Engineer: The target is the type II secretion system protein GspI C-terminal domain-containing protein from a Rhodothermales bacterium.

Target sequence: MQQTLMAFLAMMVASIAAYNQQMSDIRSQEDRIRSEIEMMAAAVALHEMETAAASKSWVALDDLDDTTGSSTYDLDTVSVSFDWEWDVRYVDDLGELSVTPTDLKEAEITITHNRWAFDLVIIARTFGL

Starting minibinder: MKVLATLVFKDADTGEVVQVTTREFDTLEEAREFERETRRAHFKAGKEAGIRLKSKSMLQPLP

The two are predicted to dock like this:
């Protein structure tokens, strides 16, 4: 009776330990997926900055203001949709936003994704005349 | 949500990187204020030294 009870207790402890390890593994995998998605969001933002903003003439940069875009990427286990919005503004010689035209523009892209609503990647770059 | 802010400042005429700053914040609002203040300080120092600067910043979440 006591030996059987000891065996039961040992199996319960082992079961609890196995369960905790499985939950820890699941959380670690989720963290890796989130980090991959965040790195991908940063890569999308950098790519768009180079292809959509850095390729434009000074005058053409204004056409980017308030434009939006999106793309979808399929990972092996998830599909992620990225949405973005552009802001193009004048900045003064201290880098502050200016309501009047200056020789410096700032292009800012804000990336969101459908996986976590509050995870934003923001990239801003200044361009001189 | 924690936010990582990275700022890069370049000399606009030479293309040389003058400063890289990376700092972690507890909120996006704090990161954006740091971005604004740091950019102002560097642009001001550049203006006083006769150096035109360009900047690049990235704000990204940390898990």
């Amino acid at each position: 009776m006591q030996q059987t009870l000891m065996a039961f207790l040992a199996m319960m402890v082992a079961s609890i330990a196995a369960y905790n390890q499985q939950m820890s593994d699941i959380r670690s995998q989720e963290d890796r997926i989130r980090s991959e998605i965040e790195m991908m969001a940063a890569a999308v933002a950098l790519h768009e900055m180079e292809t959509a903003a850095a390729s434009k003439s000074w005058v053409a940069l204004d056409d980017l203001d308030d434009t939006t875009g999106s793309s979808t990427y399929d990972l092996d286990t998830v599909s992620v949709s990225f949405d973005w919005e552009w802001d193009v503004r004048y900045v003064d010689d201290l880098g502050e936003l200016s309501v009047t035209p200056t020789d410096l523009k700032e292009a800012e892209i804000t990336i969101t994704h459908n996986r976590w609503a509050f995870d934003l990647v923001i990239i801003a770059r200044t361009f001189g005349l | 949500m924690k936010v990582l802010a990275t700022l890069v400042f370049k000399d606009a005429d030479t293309g040389e990187v003058v400063q890289v700053t990376t700092r972690e914040f507890d909120t996006l609002e704090e990161a954006r204020e740091f971005e604004r203040e740091t950019r102002r300080a560097h642009f001001k120092a550049g203006k006083e030294a006769g150096i035109r600067l360009k900047s690049k910043s990235m704000l990204q979440p940390l898990p």

Analyst: All structures and binding changes here are computed predictions, not observations.

Engineer: Weaker or stronger: the binder with R39F?

Analyst: Much weaker, by prediction. In the binder's first helix, R39 forms a salt bridge with target E106 and a hydrogen bond to the target's G95 backbone. Phenylalanine can supply neither, which may be why the mutant has no reliable placement.

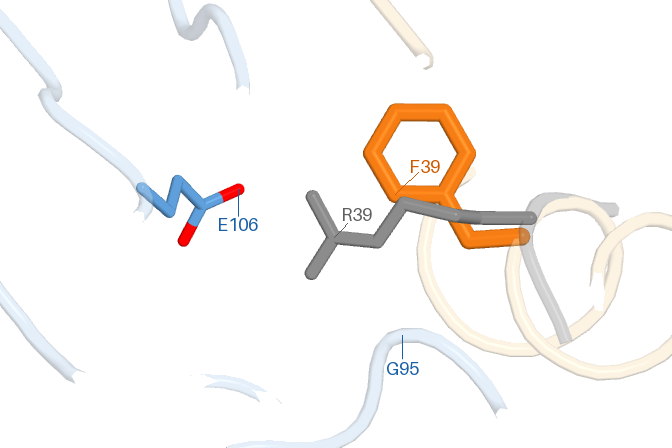
R39F overlaid on the earlier pose near target G95 and E106, with the old side chain gray, the new orange and target residues blue. The close-ups each come from a single predicted structure, whose polar contacts are dashed; the text goes by what most predictions agree on, which may be fewer bonds.

Engineer: Can you tell me whether L59F improves or worsens binding?

Analyst: It is predicted to improve it, and becomes the running best. On the binder's third strand, both residues pair backbones with target I122 and rest against it. The ring may cover that hydrophobic side chain more fully.

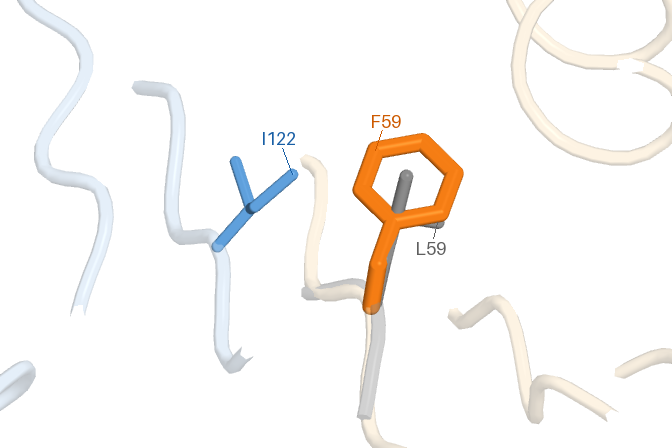
L59F beside target I122.

Engineer: How would S57F change the interaction?

Analyst: It would weaken it greatly, as modelled. This strand position keeps its backbone hydrogen bond to target A124 and adds packing there, while binder P61 gains contact with target L120. Those contacts don't explain the loss.

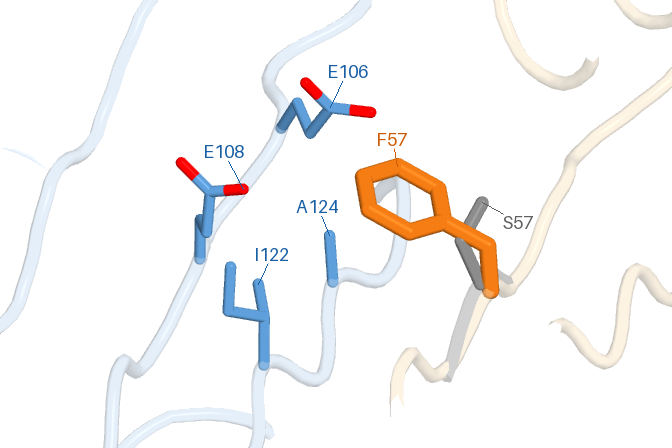
S57F near target E106, E108, I122 and A124, with the old binder overlaid on the new pose.

Engineer: Weaker or stronger with F43Y?

Analyst: Far weaker in the prediction. The binder's helical F43 lies against target D93, L94, G95 and L104. Tyrosine loses G95, and binder M1 leaves target D119. The added hydroxyl may fit poorly against the loop around G95.

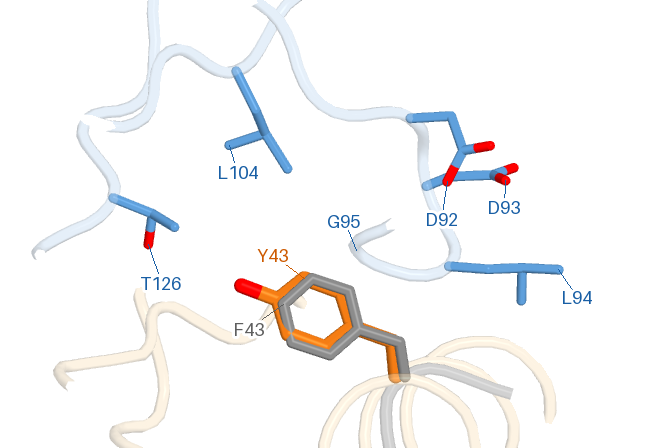
F43Y among target D93, L94, G95 and L104.

Engineer: Does K47P+S55G improve or worsen binding?

Analyst: It sharply worsens predicted binding, leaving no dependable pose. Binder K47 has a salt bridge to target D93 that proline cannot make, and binder S55 pairs with target T126. Proline could disrupt the helix and glycine loosen the strand, but their effects aren't separable.

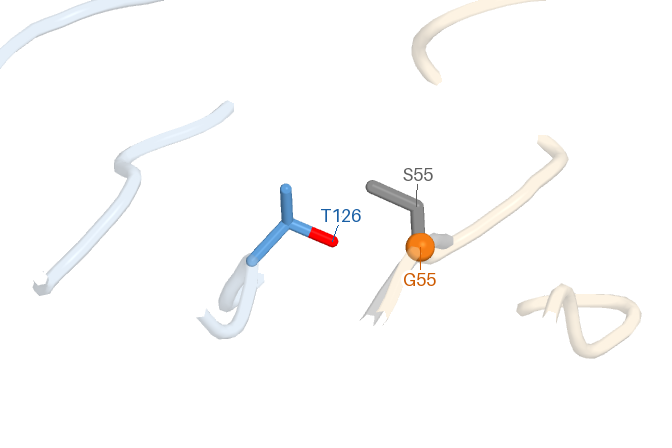
S55G near target T126, overlaid on the earlier pose.

Engineer: What would S55Y do to the interaction?

Analyst: It is expected to weaken it greatly. Tyrosine keeps the hydrogen bonds to target T126 and adds packing, but binder M1 and R39 lose their packing against target D119 and G95, respectively. Its bulk may nudge the binder out of position.

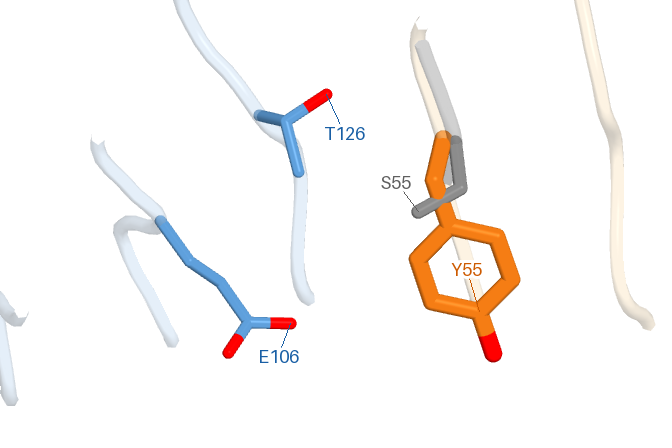
S55Y near target E106 and T126.

Engineer: Weaker or stronger: F43L+F59L?

Analyst: Much weaker, computationally, with no trustworthy bound arrangement. The binder gives up its rings against target L94 and I122. Reverting position 59 undoes an earlier gain, and leucine may underfill the space at 43, though that change isn't tested alone.

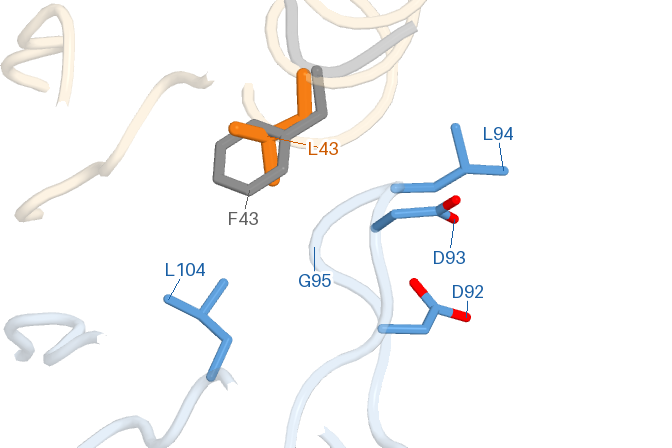
F43L overlaid on the earlier pose near target D93, L94, G95 and L104.

Engineer: Does R32I+K54S help or hurt binding?

Analyst: It hurts predicted binding badly, and the placement becomes uncertain. The binder's helical R32 forms a salt bridge with target E108, despite the target's positive R89 nearby, while binder K54 only grazes target T126 and G128. Losing the bridge is a plausible cause, but not an isolated one.

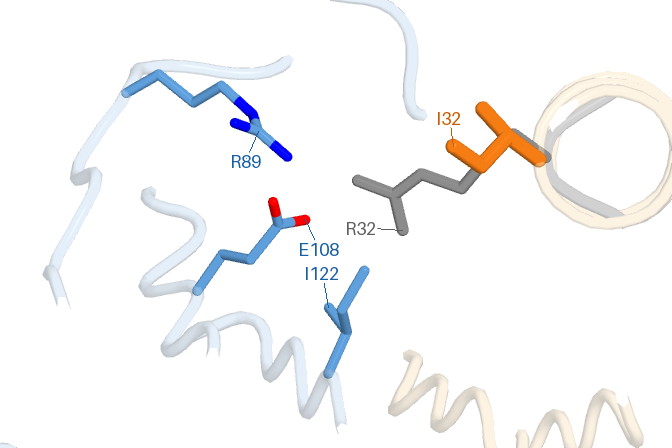
R32I overlaid on the earlier pose near target R89, E108 and I122.

Engineer: How would R40Q+F59I change the interaction?

Analyst: It would be far weaker, as computed. Binder position 40, on the helix, trades its salt bridge with target E96 for a hydrogen bond and packing. Binder I59 keeps the backbone pairing with target I122 but loses the packing, and binder L28 shifts from there to target L120. Either change could be responsible.

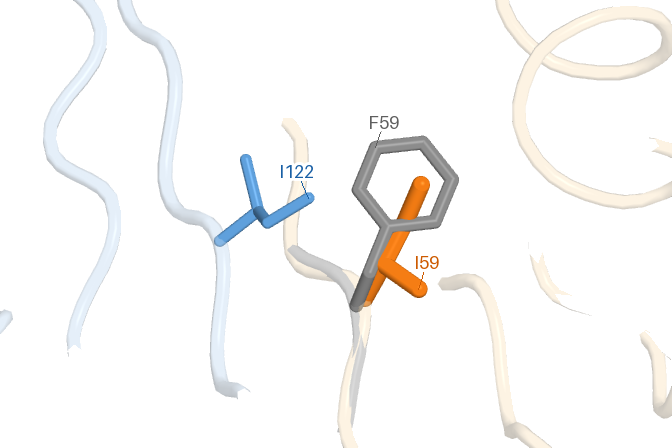
F59I beside target I122.

Engineer: Weaker or stronger with R32M+K47L?

Analyst: Predicted to be much weaker, with no convincing pose. These neutral side chains cannot replace the helix's salt bridges to target E108 and D93, suggesting that at least one of those charge pairs matters.

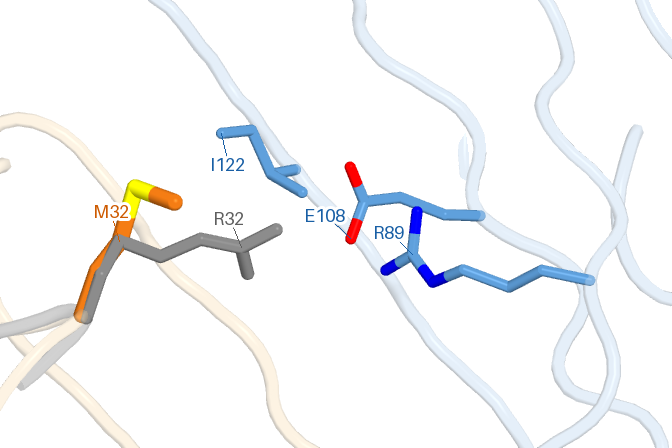
R32M overlaid on the earlier pose near target R89, E108 and I122.

Engineer: Can you tell me whether R39K+K56R improves or worsens binding?

Analyst: It improves modelled binding, and both changes join L59F in the running best. Binder K39 preserves arginine's links to target G95 and E106. At strand position 56, lysine only brushes target A124 and R125, whereas arginine lies against target I123 and R125. That packing may help, but the credit belongs to the pair.

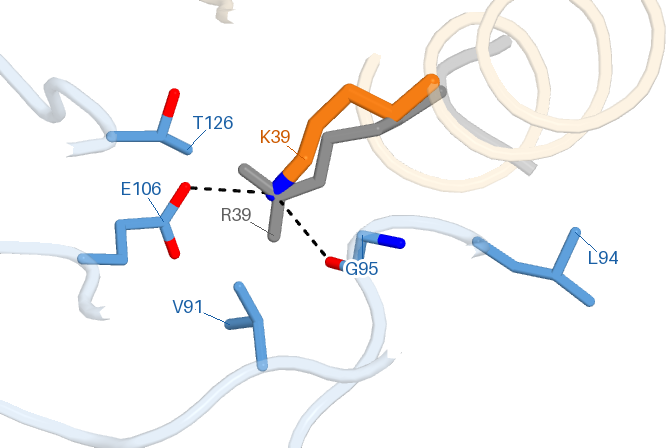
R39K near target L94, G95 and E106.

Engineer: How would K54L affect the interaction?

Analyst: It would strengthen it, by prediction, so it is carried forward. Lysine skims target T126 and G128, while leucine settles against target T126 and F127. A hydrophobic side chain seems to suit this patch, even though binder K10 now approaches the similarly charged target R125.

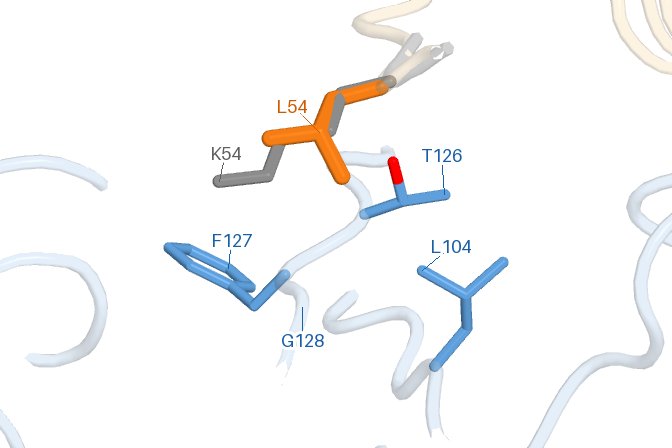
K54L near target L104, T126, F127 and G128.

Engineer: Weaker or stronger: S57W+M58L?

Analyst: Far weaker, as modelled. Tryptophan adds packing with target E106 and A124, but leucine keeps only target I123, losing methionine's reach to target A42 and L46. Binder K39, L54 and R56 also shed contacts. Crowding at 57, shorter reach at 58 or both could explain it.

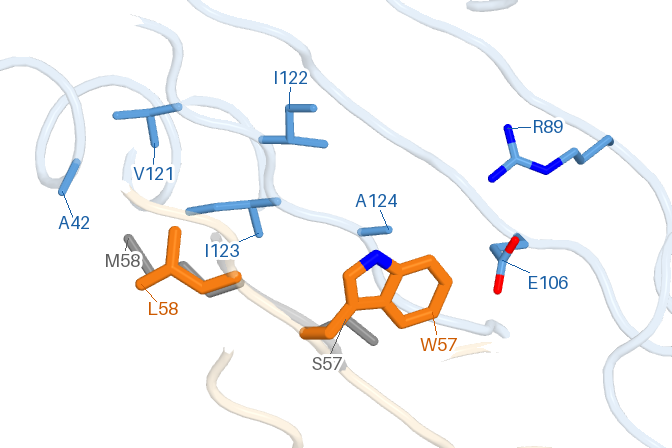
S57W+M58L near target A42, E106, I123 and A124.

Engineer: Does R56H+M58A improve or worsen binding?

Analyst: It worsens it in the prediction. Both positions lose target I123, and alanine also lacks the contacts with target A42 and L46. The binder instead meets target T4, F8 and M12, while its H56 still touches target R125. This suggests a shifted binding mode once the strand's packing is reduced.

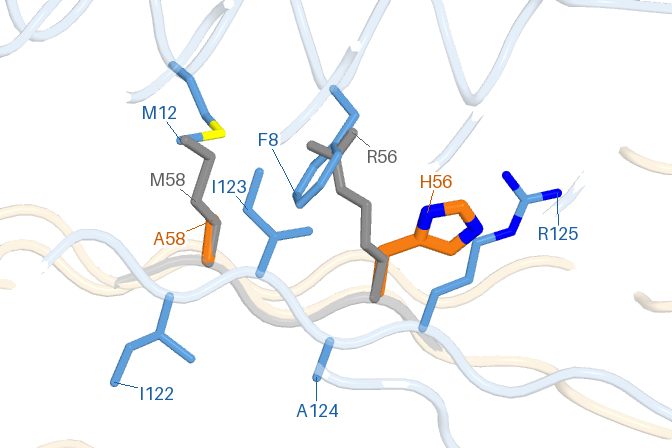
R56H+M58A near target F8, M12, I123 and R125, with the old binder overlaid on the new pose.

Engineer: How would S57D+F59Q change the interaction?

Analyst: A large weakening is predicted, without a reliable pose. Both positions belong to the strand that pairs with target A124 and I122. Aspartate might be repelled by target E106, and glutamine offers I122 less hydrophobic surface, but neither effect is isolated.

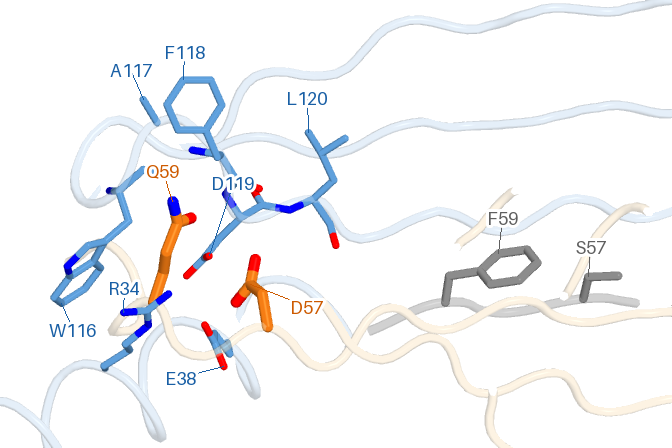
S57D+F59Q overlaid on the earlier pose, with target R34, E38, F118, D119 and L120.

Engineer: Weaker or stronger with L54I?

Analyst: Weaker, as computed. Leucine's packing against target T126 and F127 gives way to glancing contact with target T126 and G128. Isoleucine branches closer to the backbone, so shape appears to matter as well as hydrophobicity.

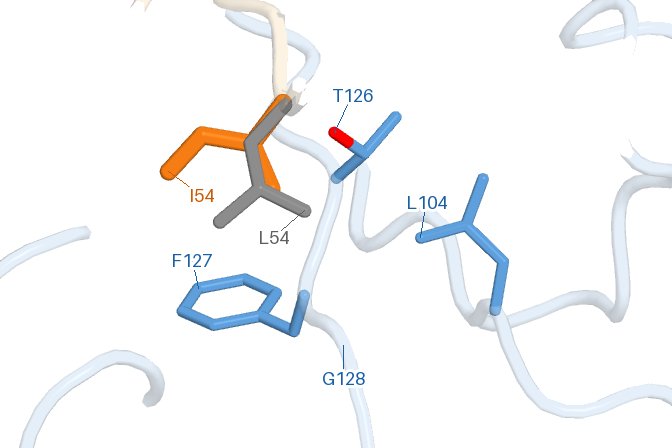
L54I near target L104, T126, F127 and G128.

Engineer: Does K39E improve or worsen binding?

Analyst: It severely worsens expected binding, and no credible placement emerges. Binder K39 bonds to the target's G95 backbone and pairs with target E106, which glutamate would probably repel. Together with R39F, this points to a need for positive charge here.

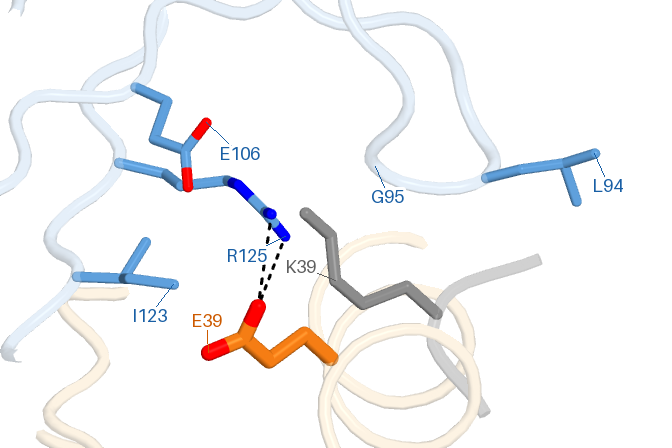
K39E overlaid on the earlier pose near target L94, G95 and E106.

Engineer: Which design is best overall?

Analyst: The one carrying R39K+K54L+K56R+L59F. It is predicted to bind far better than the starting design, with a confidently modelled interface.

Final sequence: MKVLATLVFKDADTGEVVQVTTREFDTLEEAREFERETKRAHFKAGKEAGIRLLSRSMFQPLP

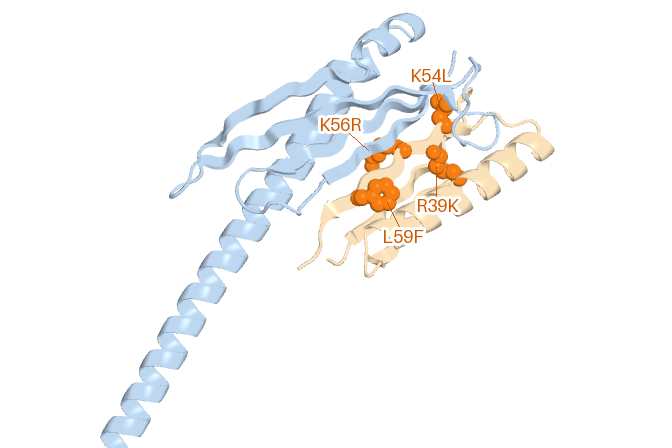
The final complex, with the target pale blue, the binder pale orange and the side chains of R39K+K54L+K56R+L59F as orange spheres.

Engineer: What does this target want from a binder?

Analyst: The predictions favor a strand whose positions 55, 57 and 59 pair backbones with target T126, A124 and I122. They prefer small serines at 55 and 57, and phenylalanine at 59. Packing also comes from binder L54 against target T126 and F127, and binder M58 reaching target A42, L46 and I123. Binder R56 fits too, though its benefit is seen only alongside R39K.

On the helix, they favor lysine or arginine at 39 for target G95 and E106, and phenylalanine at 43 against the target's D93 to G95 loop. Positive residues at 32, 40 and 47 complement target E108, E96 and D93, although that evidence comes from paired changes.

They argue against removing or reversing those charges, placing bulky rings at 55 or 57, and using tyrosine at 43 or isoleucine at 54. Extra packing at one position does not ensure stronger predicted binding.